# A minibinder for UPF0102 protein EYQ05_04535

The target is UPF0102 protein EYQ05_04535, from Pseudomonadota.

Target sequence: MDKRLCNSRYKRRPPGSHHWSEDIAAEFLQRQGLVLLVTNYRNRTGEIDLIMSDDQTLVFVEVKQRRDSQFGRPEESVDIAKQAKLRRTAASYLQRNDRLQSWTCRFDVVAITGSPHAPVCRWIQNAFH

Starting binder: QKEREKEDPEEWAKRVIKKALRALEVLKEDFSQAEDPPEKEEYEKQVRTIIQSLEYVLKETGDEDIKKKIKKIIKELKKEVSQ

Predicted starting complex, target first:
């Protein structure tokens, strides 16, 4: 059987700065039932790879691409400085979207290994506070 | 254990549509009624991103009634952000 969908209809939104792993992560999370709200959110405070909703929970997602690893836990963490930047950027997003402030929020990580043809996704919910 | 439960594709599609409409309702209210609403361009970009999520459901569902519902929703949303 064949690859008749060798061209997805996903448009590249930020050309040149977009990694295939972010597209893979977004599709993976959508299959889990999350709704994509924003890709590649940027402002003066920083960047967030994906902003998703899961019912009344706002999910801020960091996508990490790793080389193939037989042991895959330590590289899934987000260092303290990055955590602080993500929190500030998320707060800025919420300030521009007041009604979403009543939703609960969490920070997730999606770690991706393998190739674009055979990706392996690891989803760490509530990766940090 | 975190074994993934298999979800009926039609129930998955209905759930994602419901979540998308809830997010749109909140975003639209912020844009139209907040004391400091987001810029029109930012609002329209978020609506277009949600349209992409609905298009993904449209691609993945095999249920013709759900497809018709999604197509109608997308059509109305595109009118809101085009002119």
């Amino acid at each position: 059987m064949d690859k008749r969908l060798c061209n997805s209809r996903y448009k590249r939104r930020p050309p040149g700065s977009h990694h295939w792993s972010e597209d893979i992560a977004a599709e993976f999370l959508q299959r889990q039932g999350l709704v994509l709200l924003v890709t590649n959110y940027r402002n003066r405070t920083g960047e967030i790879d994906l902003i998703m909703s899961d019912d009344q929970t706002l999910v801020f997602v960091e996508v990490k691409q790793r080389r193939d690893s037989q042991f895959g836990r330590p590289e899934e963490s987000v260092d303290i400085a990055k955590q602080a930047k993500l929190r500030r950027t998320a707060a800025s997003y919420l300030q521009r979207n007041d009604r979403l402030q009543s939703w609960t929020c969490r920070f997730d990580v999606v770690a991706i290994t393998g190739s674009p043809h055979a990706p392996v996704c690891r989803w760490i919910q509530n990766a940090f506070h | 254990q975190k074994e993934r439960e298999k979800e009926d594709p039609e129930e998955w599609a209905k759930r994602v549509i419901k979540k998308a409409l809830r997010a749109l309702e909140v975003l639209k209210e912020d844009f139209s009624q907040a004391e400091d609403p987001p810029e029109k361009e930012e609002y329209e970009k978020q609506v277009r991103t949600i349209i992409q999520s609905l298009e993904y459901v449209l691609k993945e569902t095999g249920d013709e009634d759900i497809k018709k519902k999604i197509k109608k929703i997308i059509k109305e949303l595109k009118k809101e952000v085009s002119q």

All structures and effects described here are computed predictions, plausible but unverified by measurement.

## The target's Gln30–Arg31 helix and neighbouring loops

Step 1 puts threonine in place of Tyr56, a residue of the binder's second helix that rests against the target's Glu27 and Gln30. Carrying this edit, the binder is predicted to bind far worse than its parent, the best design so far. The model finds no reliable placement for it. Threonine may be too short to cover this surface, and its branched side chain is less suited to a helix. The tyrosine stays.

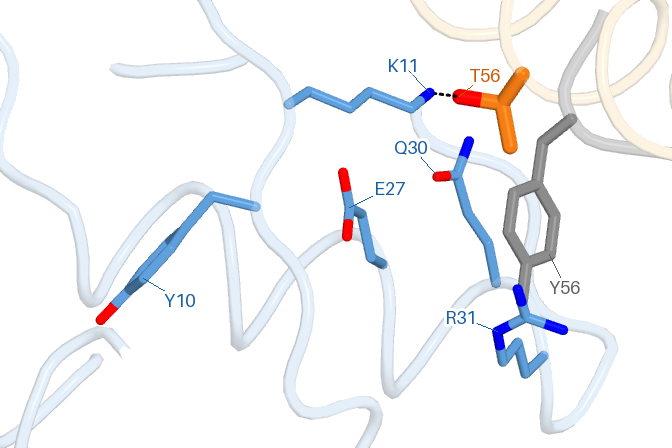
Threonine in place of Tyr56 near the target's Glu27, Gln30 and Arg31, with the old side chain gray, the new one orange and target residues blue. In every panel, a dashed line is a polar contact in that particular model; some don't hold up in repeat predictions, and the text doesn't count them.

Step 2 puts arginine in place of Lys19 in the binder's first helix. The lysine hydrogen-bonds to the target's Gly33 backbone, forms a salt bridge with Asp54 and lies against Asp55. The predicted outcome for binding is an improvement, and this variant becomes the parent. Arginine keeps the same contacts, while the binder's Trp12 gains a hydrogen bond to the target's Arg31 backbone and its Ile50 meets the target's Val35. The broader guanidinium group may seat the binder better against this acidic loop.

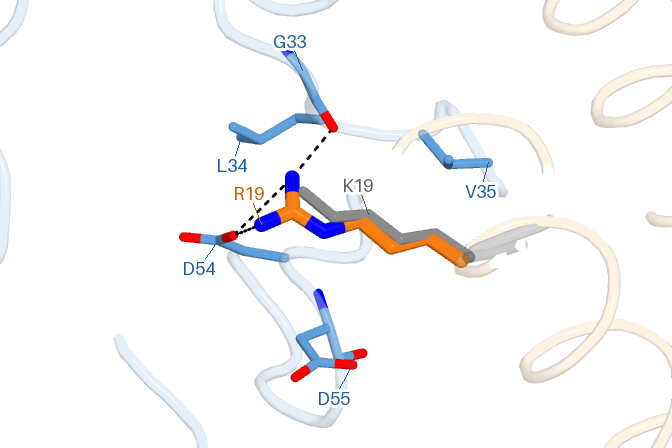
Arginine in place of Lys19, with the target's Gly33, Asp54 and Asp55.

Step 3 tries proline in place of Glu3, a binder loop residue with no lasting target contact. The variant shows neither gain nor loss in predicted binding. Proline only grazes the target's Gln32, and the loop probably lies too far out to matter much. The parent is unchanged.

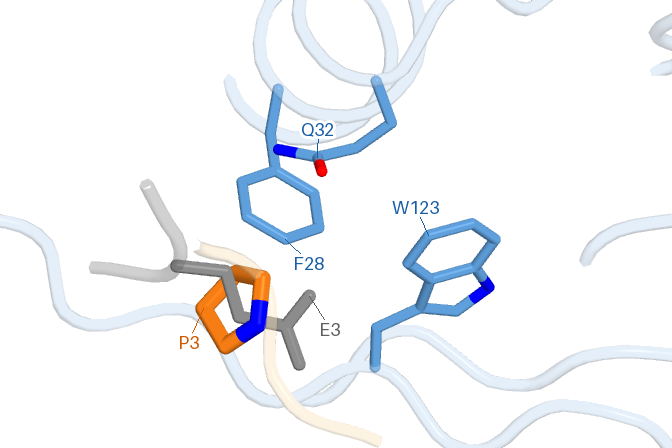
Proline in place of Glu3, with the target's Phe28, Gln32 and Trp123.

Step 4 puts tyrosine in place of Arg15, which brushes the target's Gln32 and Gly33 from the binder's first helix. The modelled interaction suffers greatly, leaving no dependable binding arrangement, and the edit is dropped. Such light contacts do not explain the loss, though arginine's charge may suit the surroundings of the target's Asp54.

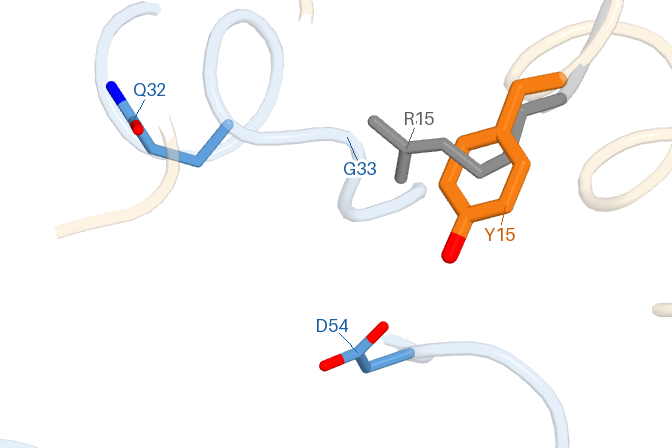
Tyrosine in place of Arg15, with the target's Gln32, Gly33 and Asp54.

Step 5 tries leucine in place of Tyr56, which in the current parent lies against the target's Gln30 and Arg31. This binder is expected to bind more avidly than the parent, and it is carried forward. Leucine keeps both contacts. The binder's Glu60 gains a salt bridge with the target's Arg31 and its Ser53 meets the target's Val35, although its Asp30 loses a hydrogen bond to the target's Arg99 backbone. Leucine probably supplies the nonpolar reach that threonine lacks, while leaving more room around Arg31 than tyrosine does.

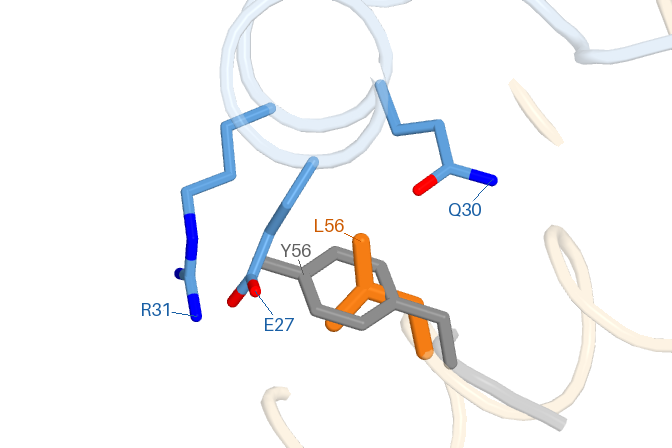
Leucine in place of Tyr56, with the target's Glu27, Gln30 and Arg31.

Step 6 puts glutamate in place of Lys59, a second-helix residue without a persistent target contact. With this charge reversal, the binder is predicted to bind far worse, so the lysine stays. Glutamate finds no steady partner either, but the binder's Trp12 no longer packs against the target's Arg31, and its Val26 loses the target's Trp103. Local contacts offer no explanation; the added negative charge may shift how the whole binder sits.

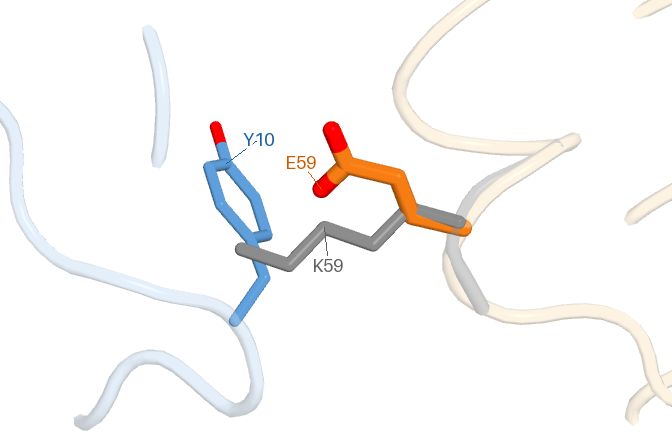
Glutamate in place of Lys59 near the target's Tyr10, with the old binder laid onto the new pose.

Step 7 combines methionine in place of Glu3, alanine in place of Val16 and asparagine in place of Glu39. In the parent, Glu3 skims the target's Phe28 and Gln32, Val16 in the first helix covers the target's Gly33, and Glu39 sits in a loop without a stable contact. The predicted outcome is a steep decline, with no convincing complex, and none of these edits is kept. Alanine could leave a gap over the glycine, but no single edit can be blamed.

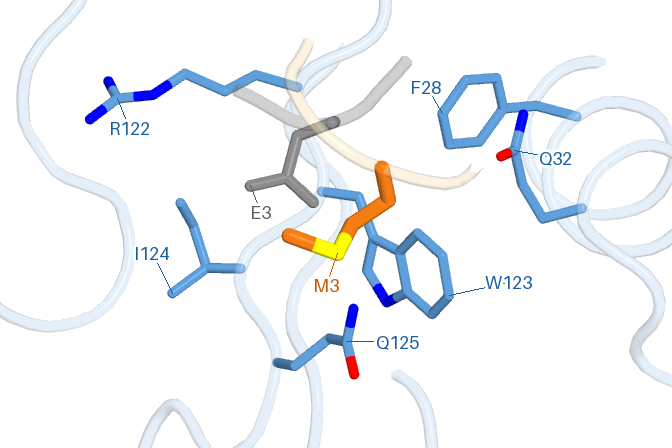
Methionine in place of Glu3 near the target's Phe28, Gln32 and Trp123, with the variant laid onto the earlier design's pose.

Step 8 tries tyrosine in place of Arg19, which now forms salt bridges with the target's Asp54 and Asp55 and hydrogen-bonds to its Gly33 backbone. The variant is predicted to bind about as well as the parent, and arginine is retained. Tyrosine lies against both aspartates but gives up those bonds. Elsewhere, the binder's Glu3 meets the target's Phe28 and its Ser53 leaves the target's Val35. The binder's Arg4 pairs with Asp54, though it also approaches the target's like-charged Arg106. A broad, flat side chain may matter as much as charge at position 19, or Arg4 may compensate.

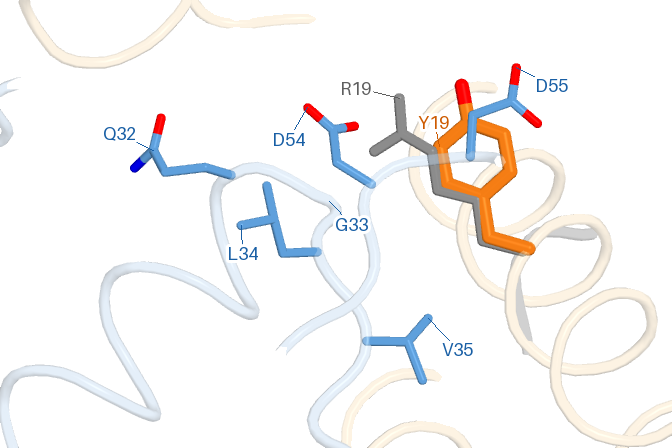
Tyrosine in place of Arg19, with the target's Gly33, Asp54 and Asp55.

## Charged residues around the rim

Step 9 puts aspartate in place of Glu60, the second-helix residue that forms a salt bridge with the target's Arg31. The predicted interaction suffers badly, the model cannot settle on a complex, and the edit is discarded. Aspartate keeps the charge but is one carbon shorter, so reach appears to matter.

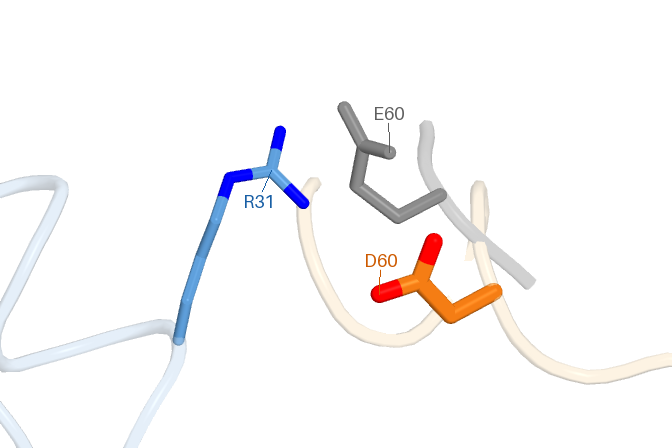
Aspartate in place of Glu60, with the target's Arg31.

Step 10 puts isoleucine in place of Arg22, which leans on the target's Gln56 from the binder's first helix. This binder is expected to bind far less avidly and has no reliable placement, so the parent stands. A shorter, nonpolar side chain probably fits poorly beside the target's polar Asp54–Gln56 stretch.

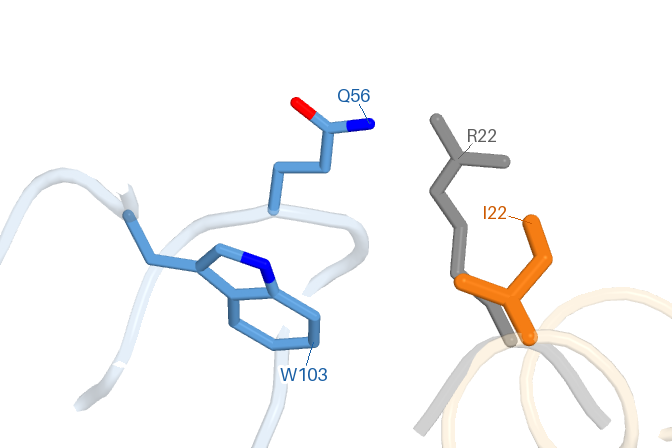
Isoleucine in place of Arg22 near the target's Gln56 and Trp103, with the variant laid onto the earlier design's pose.

Step 11 tries proline in place of Glu60, the partner of the target's Arg31. Carrying proline, the binder is predicted to bind far worse, without a trustworthy docked arrangement. Proline cannot form the salt bridge and may also distort the helix. The glutamate stays.

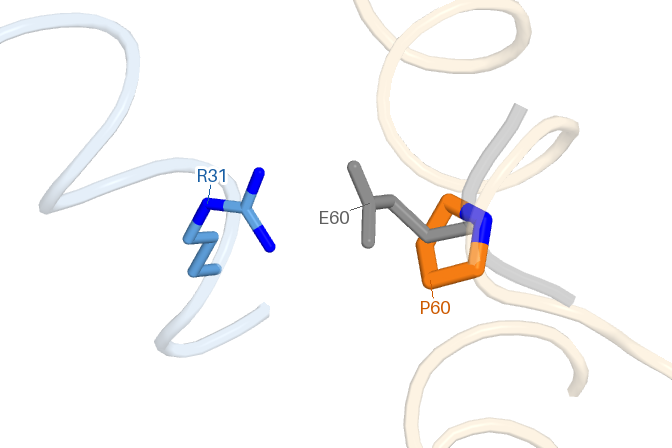
Proline in place of Glu60 near the target's Arg31, with the variant laid onto the earlier design's pose.

Step 12 puts tyrosine in place of Asp30 in the binder's first helix. The aspartate nestles against the target's Asp98 and Arg99 and hydrogen-bonds to the Asp98 backbone, despite the nearby like charge. The computed outcome is a sharp decline, with no credible complex, and the edit is dropped. A small group that accepts backbone hydrogen bonds probably fits here better than a bulky ring, even at some cost in repulsion.

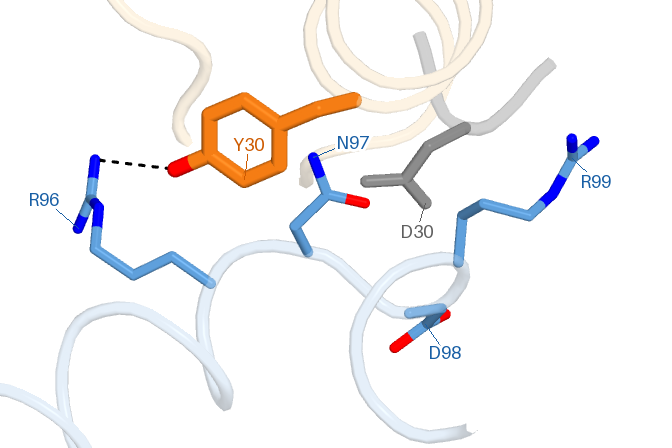
Tyrosine in place of Asp30, with the target's Asn97, Asp98 and Arg99.

## The target's Val35–Thr39 strand and its flanks

Step 13 combines isoleucine in place of Arg22, phenylalanine in place of Leu27 and threonine in place of Ile50. Arg22 contacts the target's Gln56, and Leu27, also in the first helix, just reaches the target's Asn97 and Leu100. Ile50, in the second helix, rests on the target's Val35 and Leu37. The variant is set aside: predicted binding is far weaker, and its placement is uncertain. Isoleucine at position 22 gave a similar result alone, so little can be learned about the other edits.

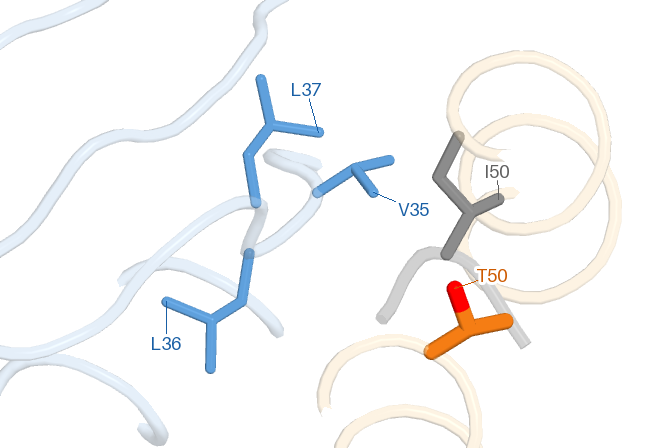
Threonine in place of Ile50, with the target's Val35, Leu36 and Leu37.

Step 14 tries leucine in place of Ile50, over the target's Val35 and Leu37. The modelled interaction suffers severely, no well-defined complex emerges, and isoleucine stays. These side chains are isomers, so shape is the likely cause: leucine branches farther from the backbone and may crowd the strand.

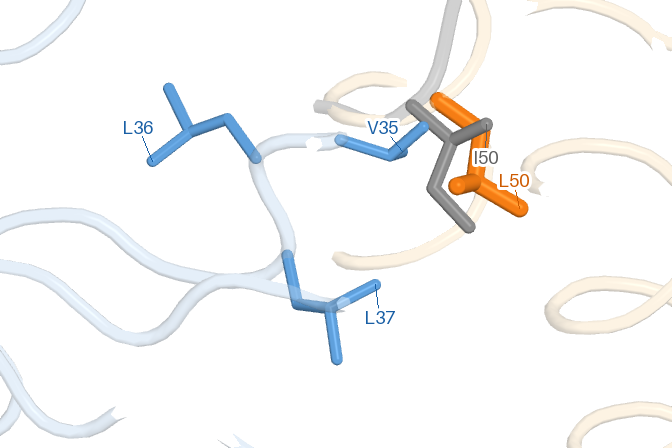
Leucine in place of Ile50 near the target's Val35, Leu36 and Leu37, with the variant laid onto the earlier design's pose.

Step 15 puts phenylalanine in place of Glu60, which pairs with the target's Arg31. This binder is expected to bind far less avidly, again without a dependable placement, and is not kept. A ring can stack on arginine, but the results with aspartate, proline and phenylalanine together suggest that this site needs both negative charge and length.

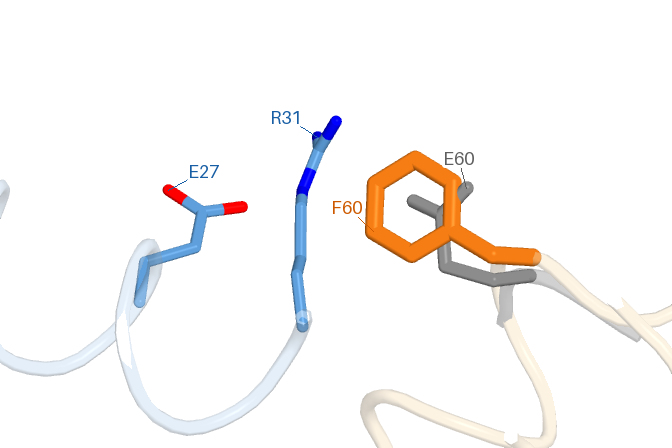
Phenylalanine in place of Glu60, with the target's Glu27 and Arg31.

Step 16 makes three edits in the binder's second helix: histidine in place of Thr49, valine in place of Ile50 and threonine in place of Ser53. Thr49 lies on the target's Leu36 and Leu37, and Ile50 on its Val35 and Leu37. Ser53 touches the target's Val35 and hydrogen-bonds to its Gln30 and its Leu36 backbone. Carrying these edits, the binder is predicted to bind far better, and all three are kept.

His49 spans the target's Leu36 through Thr39, hydrogen-bonding to the Leu37 backbone and to Thr39. Val50 keeps Val35, gives up Leu37 and makes a backbone-to-backbone hydrogen bond with Leu36. Thr53 preserves serine's contacts and adds packing against Gln30. The binder's Asp30 also regains its bond to the target's Arg99 backbone. The helix seems to fit the strand more closely, but the credit belongs to the combination.

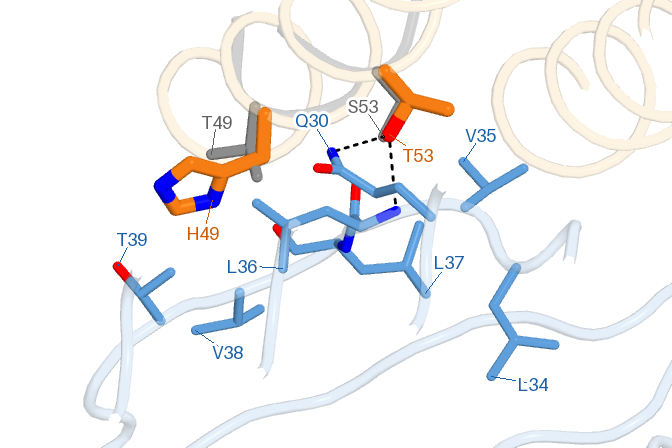
Threonine in place of Ser53 and histidine in place of Thr49, with the target's Gln30 and Leu34 through Thr39.

## What this target wants from a binder

The best design comes from step 16 and is predicted to bind far better than the start. It carries the edits to Arg19, His49, Val50, Thr53 and Leu56.

Final binder: QKEREKEDPEEWAKRVIKRALRALEVLKEDFSQAEDPPEKEEYEKQVRHVIQTLELVLKETGDEDIKKKIKKIIKELKKEVSQ

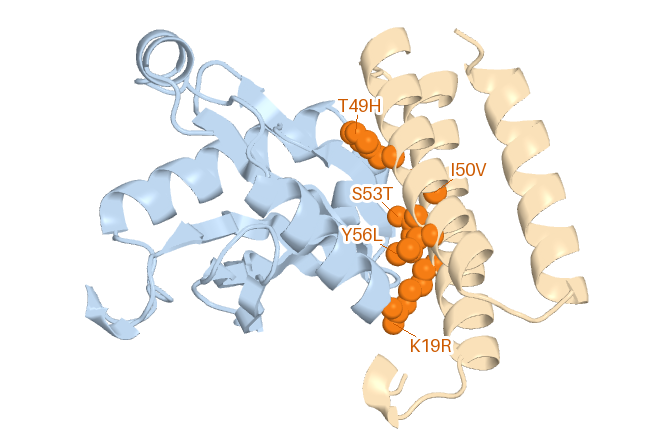
The whole final complex, with the target pale blue, the binder pale orange and side chains that differ from the start as orange spheres.

Along the target's Val35–Thr39 strand, the predictions favor close packing combined with hydrogen bonds. The binder provides this with histidine at 49, a compact beta-branched residue at 50 and a small hydroxyl-bearing residue at 53, a set tested together. Against the target's Gln30 and Arg31, they favor leucine at binder position 56 and the long acidic side chain of glutamate at 60.

Near the target's Gly33 and Asp54–Gln56, the predictions favor arginine at binder positions 15, 19 and 22, although tyrosine serves about equally at 19. At the target's Asp98 and Arg99, they favor the binder's small, hydrogen-bonding Asp30. The binder's Trp12, Val16, Ala20, Val26, Glu29, Glu42 and Gln46 complete the modelled interface, but none was varied alone.

The binder edits that the predictions disfavor are tyrosine at 15 or 30, isoleucine at 22, leucine at 50, threonine at 56, and aspartate, proline or phenylalanine at 60. Reversing the charge of Lys59 is also disfavored, even though that residue has no steady contact with the target.